Mutating a nanobody against a bacterial four-helix bundle protein

The target, a bacterial four-helix bundle protein: MGNYKELIVWQKSVDLVTDIYSCTKNFPKEELYSLTSQIRRSSISIPSNIAEGHSRRSQIDYLQFLKIARGSCAEFETQLIISKNLNYLNTDEFDHLSKKSEEIAKMLNALITKLQTNS

The starting binder, a nanobody numbered sequentially along its chain: QVQLQESGGGLVQAGGSLRLSCAASGRTSSVYYFGWFRQAPGKEREFVAAIKWLSGITKYVDSVKGRFTISRDNSKNTVYLEMNSLKPEDTAVYYCGATEKWSPDYSRPENYDYWGQGTQVTVSS

Backbone model:
Amino acid sequence: MGNYKELIVWQKSVDLVTDIYSCTKNFPKEELYSLTSQIRRSSISIPSNIAEGHSRRSQIDYLQFLKIARGSCAEFETQLIISKNLNYLNTDEFDHLSKKSEEIAKMLNALITKLQTNS
Amino acid sequence: QVQLQESGGGLVQAGGSLRLSCAASGRTSSVYYFGWFRQAPGKEREFVAAIKWLSGITKYVDSVKGRFTISRDNSKNTVYLEMNSLKPEDTAVYYCGATEKWSPDYSRPENYDYWGQGTQVTVSS
């Protein structure tokens, strides 16, 4: 795969980012430079790190960036839970975002395992 | 495991309006996209409109832009298609579809996992 844009995990991660920008539009104004900016940043970091690792043409670098993306998934999931507990997200929004985040994390773990086994 | 039921079809004069509803039940929290498609006799199912369930981002086929509006009501698990300025060429069976598997192209019927039974829309001149 020479083009990271063909990776399903990247495509799904980009889609997650668009969902977060939509869902956070109605977060309280006081969160704009706090929780809102943090959850948007962690969501963007997921596809950004996948793309950067893939582009470096080094399996060691690719693995390292995939692990960073996985860490961003954990940060994002934590911020999702906080957002639900504060009632910034309703149950349907939380369930959709959590499902998509879980699927992305599983895809990242599978890629990480594959690269570690082959190295 | 998603069940879809369309309603709201009927006979209407050209220039008229109809509102279609698609009631979803089952595991609707796992749906990524809902779409409206239509099928005229002897033709393949044609994309009309789609909505990303969570973000509300929409897409339309060019022939219905400005006339049709897709929307959602998450509290009722219902997707709507508001059809205005109807033309005889809009006559078809309208189907609601849902995707449980994520796909980058939600305008293709083969990417939809669940379908309703359809509702007839007939536009007389």

The site spans two helical stretches of the target, I8 to S22 and D92 to E103. In the binder's CDR1, the backbones of S29 and V31 hydrogen-bond to target H96, while Y32 reaches target K100 and E103. In CDR2, K52 pairs with target D15, and L54 sits between the two stretches. In CDR3, W102 lies across target Q11, K12 and D15.

Every structure and every effect on binding described here comes from computation, not experiment. All mutations are in the binder, and each variant is compared with its parent, the best design up to that point.

Does Y32S damage binding to the target?

Prediction: It does, severely. The parent's Y32 rests against target K100 and hydrogen-bonds to target E103, whereas the variant finds no reliable pose. Serine keeps a hydroxyl but probably lacks both the reach to meet the glutamate and the surface to cover the lysine.

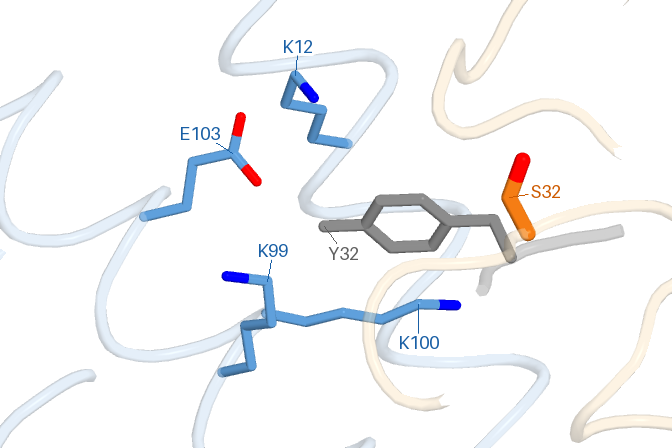
Y32S beside target K99, K100 and E103, with the old side chain gray, the new one orange and the target's residues blue. Each close-up shows one of several predicted models, with close polar atoms joined by dashes; only those that persist from model to model count as bonds in the text.

Frankly, is W102N bad news for binding?

Prediction: Yes, binding suffers badly. W102 covers target Q11, K12 and D15 and hydrogen-bonds to the last of these. With asparagine, the binder cannot be placed with confidence. An amide can still donate a hydrogen bond, so the broad indole surface is the likelier loss.

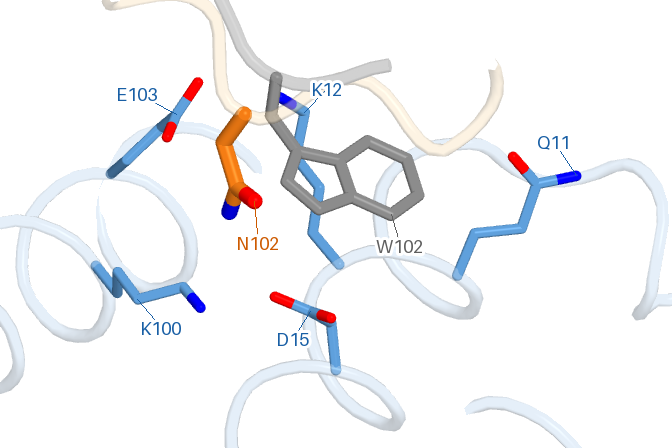
W102N beside target Q11, K12 and D15.

Is the W53Y variant a weaker or stronger partner for the target?

Prediction: Stronger, it appears. In CDR2, W53 only grazes target H96, while tyrosine settles against it, and binder W102 extends its contacts to target I8. The smaller ring may fit more easily beside the histidine. This variant becomes the parent.

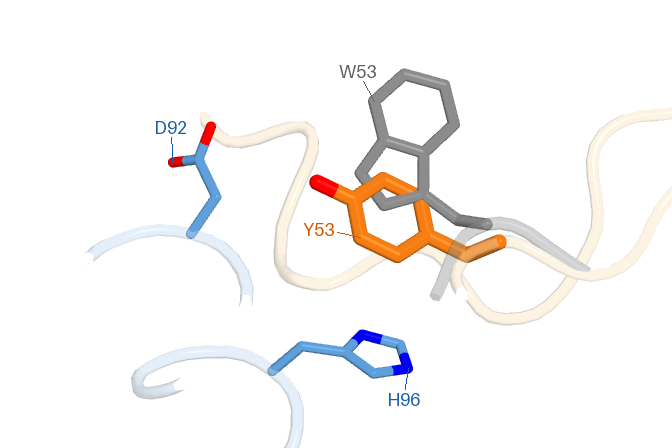
W53Y beside target D92 and H96.

Does S55T/W102Y push the binder's affinity up or down?

Prediction: Down, and a long way. The parent's S55 skims target T18, D19 and S22, and W102 stretches from target I8 to D15. The variant has no dependable pose. Threonine adds a branch close to the helix and tyrosine offers less ring surface than tryptophan, but their effects cannot be separated.

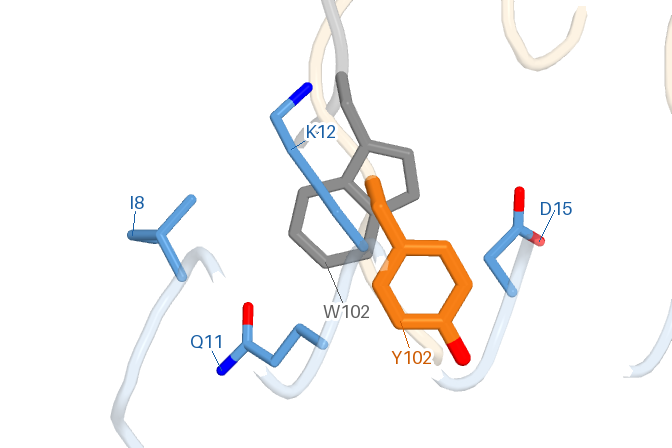
W102Y, from the double variant, beside target I8, Q11, K12 and D15.

How does the K52R variant bind compared with the parent?

Prediction: It binds much as the parent does. K52 forms salt bridges with target D15 and D19 but also lies near the like charge of target K100. Arginine keeps only the D15 bridge and avoids that close approach, while binder S55 gains contact with target T18. The gains and losses may cancel, and lysine stays.

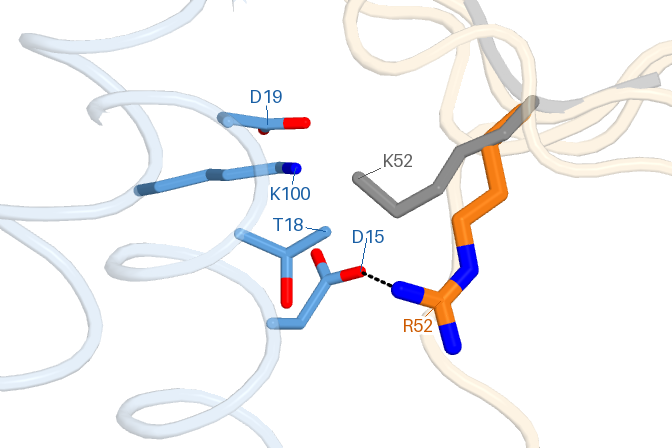
K52R beside target D15, D19 and K100.

Is complex formation favoured or disfavoured by Y32D/W102E?

Prediction: Strongly disfavoured. The rings that cover target K100 and the I8 to D15 patch are both gone, and no convincing complex emerges. Although lysines lie nearby, the new acids would also face target E103 and D15, so repulsion may compound the lost packing.

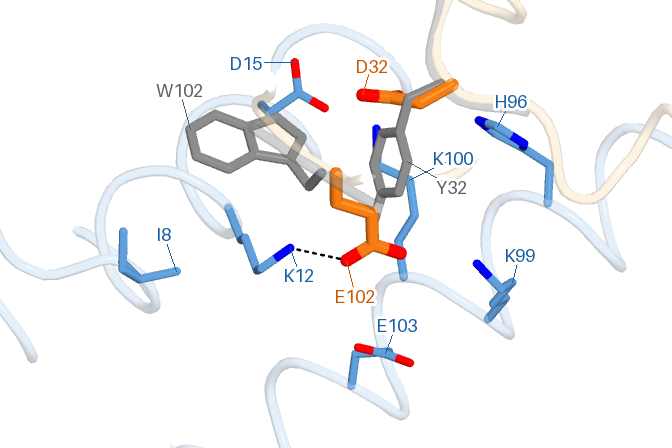
Y32D/W102E among target K12, D15, K100 and E103.

Does L54R harm binding to the target?

Prediction: It does, greatly. L54 nestles among target D19, C23, E93, H96 and L97, bridging both stretches of the site. With arginine, the pose becomes uncertain. Despite the two acids, this niche seems to suit a compact hydrophobic group better than a long charged one.

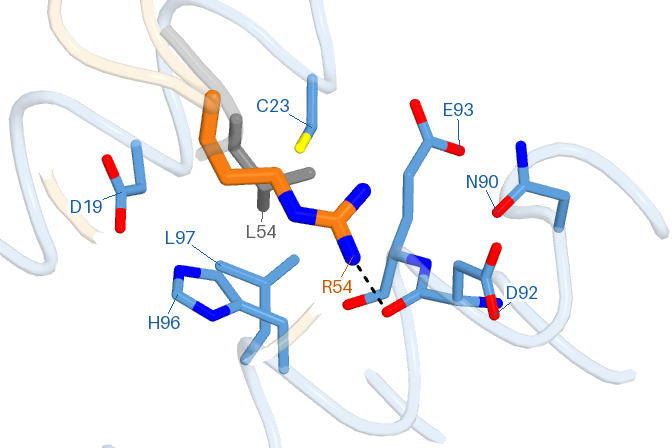
L54R among target D19, C23, E93, H96 and L97.

Is T99L bad news for binding?

Prediction: Yes, binding suffers. Neither threonine nor leucine at this CDR3 position keeps a lasting hold on the target, so the contacts do not explain the decline. An indirect effect on loop shape is possible.

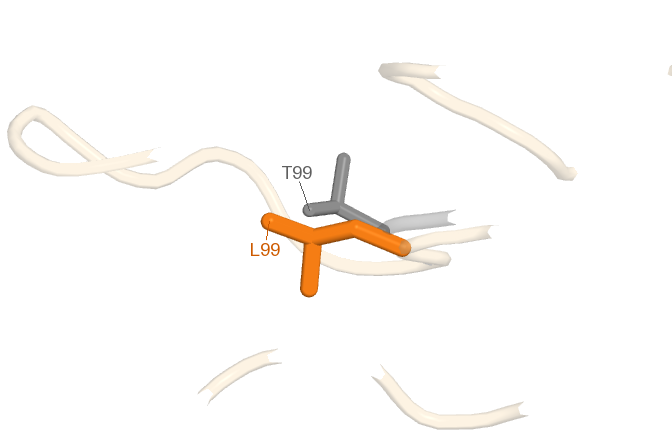
T99L, with no target residue close enough to be drawn.

Does Y53P make a weaker or stronger partner for the target?

Prediction: Apparently neither. Proline gives up most of the tyrosine's contact with target H96, but CDR1 engages more: the backbone of binder T28 hydrogen-bonds to that histidine, and binder S29 leans on target D95 and H96. These contacts may compensate for the missing ring. The parent keeps tyrosine.

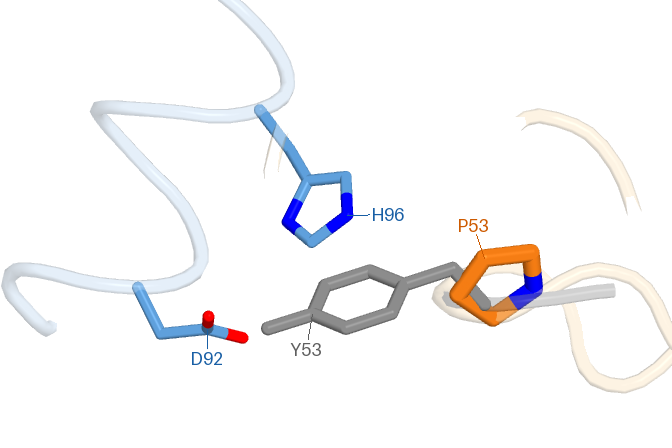
Y53P beside target D92 and H96.

Which way does Y32V/E100Y move affinity, up or down?

Prediction: Down. Valine loses the hold that Y32 has on target K100 and E103. In CDR3, E100 makes a backbone hydrogen bond to target K99, which the new tyrosine merely brushes. Binder W102 also slips away from target I8, and a new hydrogen bond from binder Y53 to target D92 is apparently too little to compensate. Either mutation could contribute.

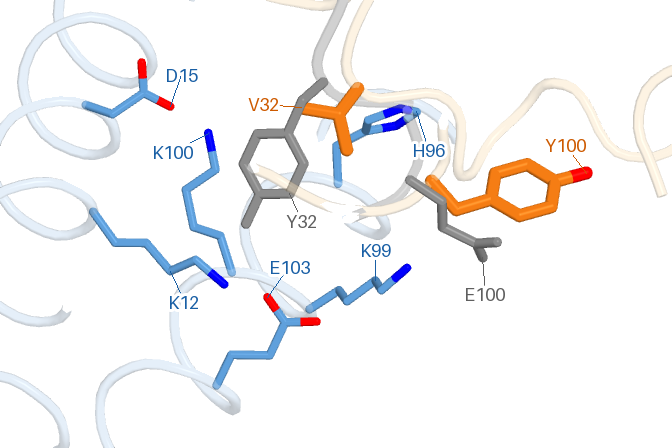
Y32V/E100Y among target K99, K100 and E103.

How does the E100R variant compare with the parent in binding the target?

Prediction: It binds more weakly. The backbone hydrogen bond to target K99 disappears and arginine finds no stable partner, although binder K52 gains a hydrogen bond to the backbone of target D15. The glutamate's negative charge may help hold the loop near the target's K99 and K100.

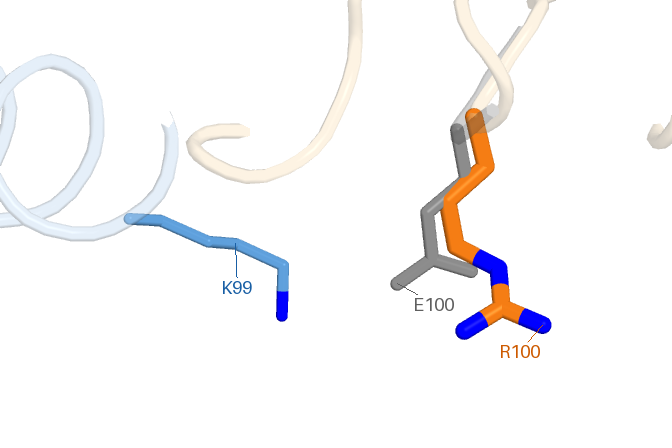
E100R beside target K99.

Is complex formation favoured or disfavoured by Y32G/Y53T?

Prediction: Heavily disfavoured. The parent's tyrosines touch target K100 and E103 from position 32 and target H96 from position 53, and without them no clear pose remains. Since Y32S alone is very costly and Y53P is tolerated, the glycine is the likelier cause, though this pair cannot establish that.

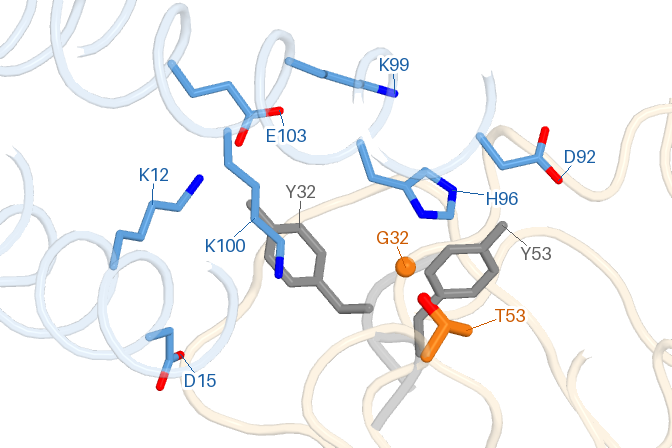
Y32G/Y53T among target H96, K100 and E103.

Does L54T/E100K damage binding?

Prediction: It does, drastically, and the binder's placement becomes unreliable. Threonine is shorter and more polar than the leucine that reaches target C23 and L97. Lysine puts a positive charge where the parent's glutamate approaches target K99. Both positions are sensitive to single mutations, so both may matter here.

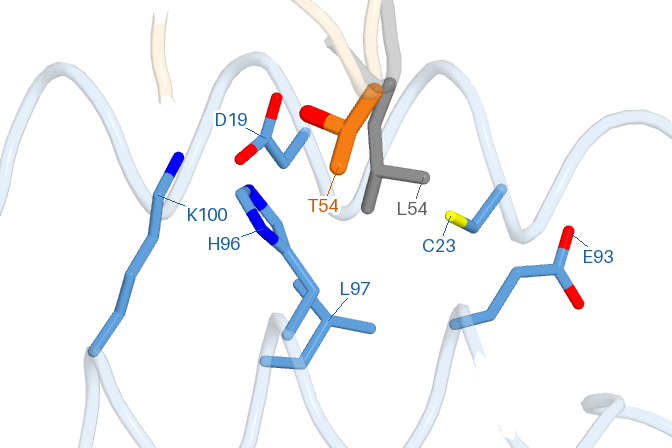
L54T, with the double variant laid onto the earlier design's pose, among target D19, C23, E93, H96 and L97.

Is K52Y/S55K bad news for binding?

Prediction: Yes, very bad news. Tyrosine cannot form the salt bridges that K52 makes with target D15 and D19, and lysine is much longer than the serine lying close to target T18, D19 and S22. No trustworthy pose is found. Crowding against the helix is plausible, but neither mutation can be singled out.

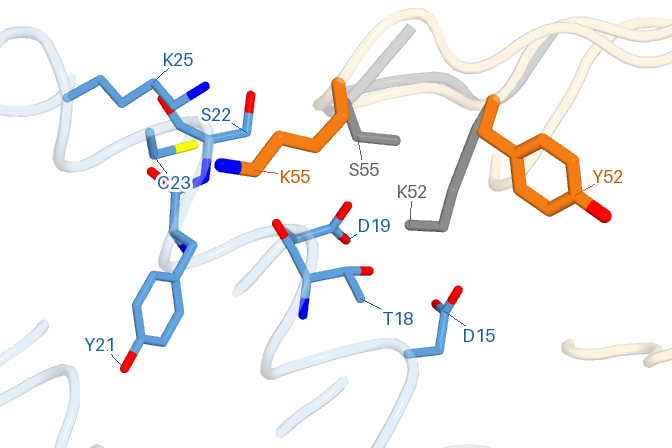
K52Y/S55K, laid onto the earlier design's pose, beside target D15, T18, D19 and S22.

Is the Y53W/N111Y variant a weaker or stronger partner?

Prediction: Far weaker, it appears, with no settled pose. Y53W replaces the tyrosine resting on target H96 with the original tryptophan, while N111 in CDR3 has no regular contact with the target. The starting design does dock with W53, so N111Y or the combination is suspect, though the contacts offer no mechanism.

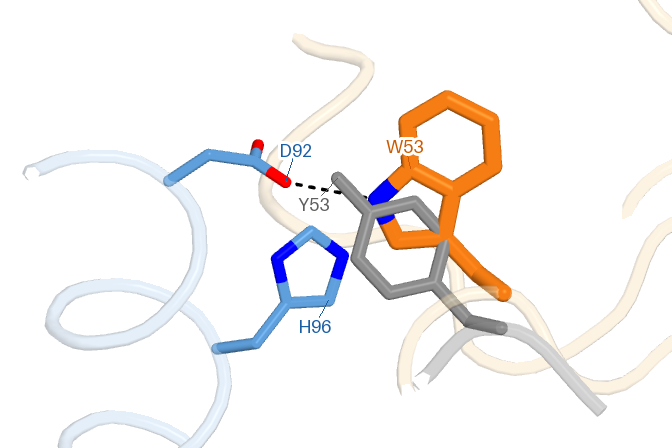
Y53W, from the double variant, beside target D92 and H96.

Does L54A push affinity up or down?

Prediction: Sharply down. Alanine is nonpolar but probably too short to fill the leucine's place among target D19, C23, E93, H96 and L97, and the variant does not dock convincingly. Taken with L54R, this suggests that the niche needs the right size as well as hydrophobic character.

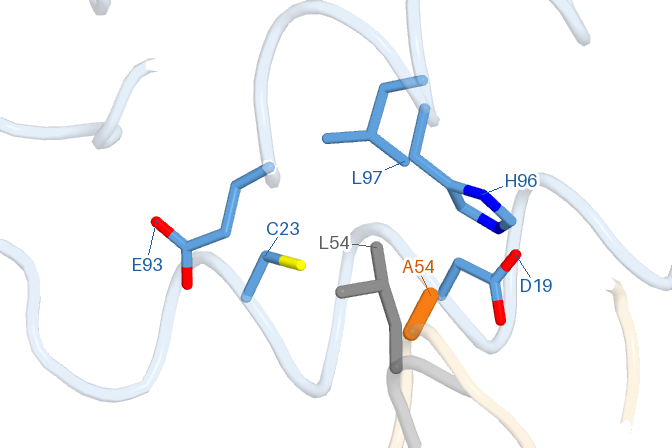
L54A among target D19, C23, E93, H96 and L97.

How does the V31M/S55A variant bind compared with the parent?

Prediction: It binds more tightly. Methionine touches target H96 only lightly, without the backbone hydrogen bond that V31 makes. Alanine, however, turns the serine's glancing contacts into packing against target T18 and a backbone hydrogen bond to target D19. A small nonpolar side chain may let CDR2 lie closer to the helix. The contacts point toward S55A, but neither mutation is tried alone, and both pass into the new parent.

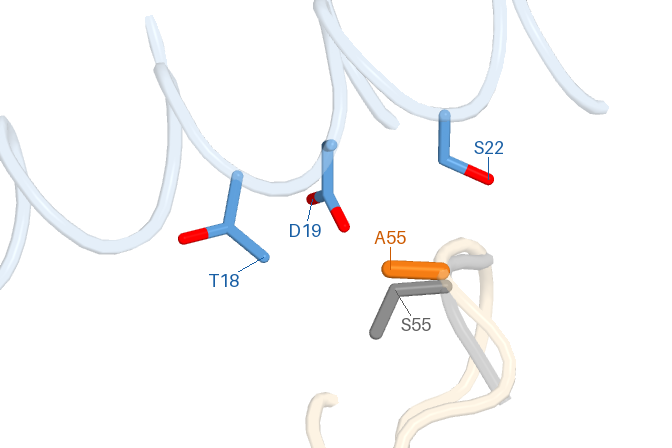
S55A, from the double variant, beside target T18, D19 and S22.

Is complex formation favoured or disfavoured by K52S?

Prediction: Favoured. Serine gives up the salt bridges to target D15 and D19 and makes no persistent contact of its own, but the like-charge encounter with target K100 goes too. The backbone of binder E100 also regains its hydrogen bond to target K99. Since arginine brings no gain here, a long, charged side chain may cost more in crowding or shed water than its bridges repay. K52S is kept.

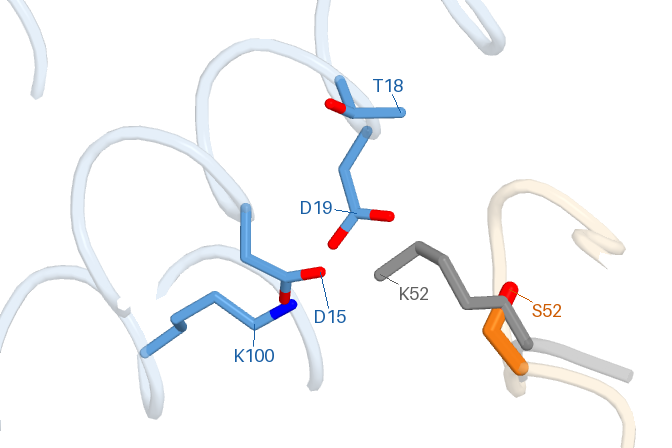
K52S beside target D15, D19 and K100.

The best design overall carries V31M/K52S/W53Y/S55A. It is predicted to bind far better than the starting nanobody, and its modelled interface is a confident one.

Its sequence: QVQLQESGGGLVQAGGSLRLSCAASGRTSSMYYFGWFRQAPGKEREFVAAISYLAGITKYVDSVKGRFTISRDNSKNTVYLEMNSLKPEDTAVYYCGATEKWSPDYSRPENYDYWGQGTQVTVSS

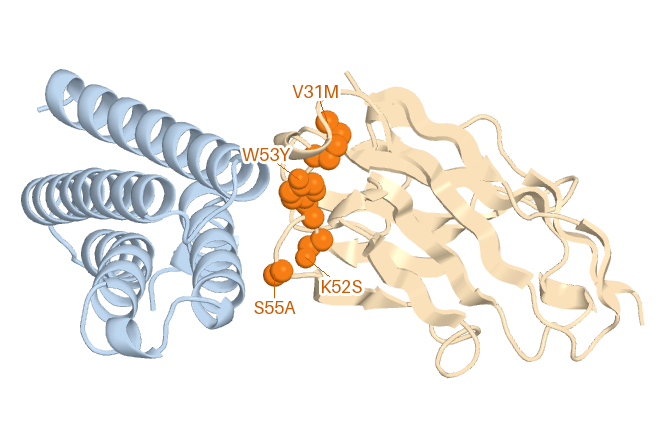
The whole final complex, with the target pale blue, the binder pale orange and the side chains that differ from the start as orange spheres.

What does this target want from a binder?

The predictions favor three anchors. Binder Y32 supplies a ring against target K100 and a hydroxyl for target E103. Binder L54 supplies a medium-sized hydrophobic side chain among target D19, E93, H96 and L97. Binder W102 spreads a large aromatic surface over target Q11, K12 and D15. Every variant that replaces one of these is predicted to bind worse, usually much worse.

Around the anchors, the predictions favor a close fit. In the final model, the backbones of binder S29 and M31 hydrogen-bond to target H96, and binder Y53 lies against it. Tyrosine does better there than tryptophan, although proline does about as well. Binder A55 and I57 meet target T18, and a small serine at position 52 is preferred to lysine despite the lost salt bridges. In CDR3, glutamate is favored at position 100, near target K99, and threonine over leucine at position 99.

The changes to avoid are shrinking or charging the anchors, placing a positive charge at binder position 100 and, less certainly, adding bulk at position 55. The site is rich in charged residues, yet the predictions favor packing and backbone hydrogen bonds over pairing those charges.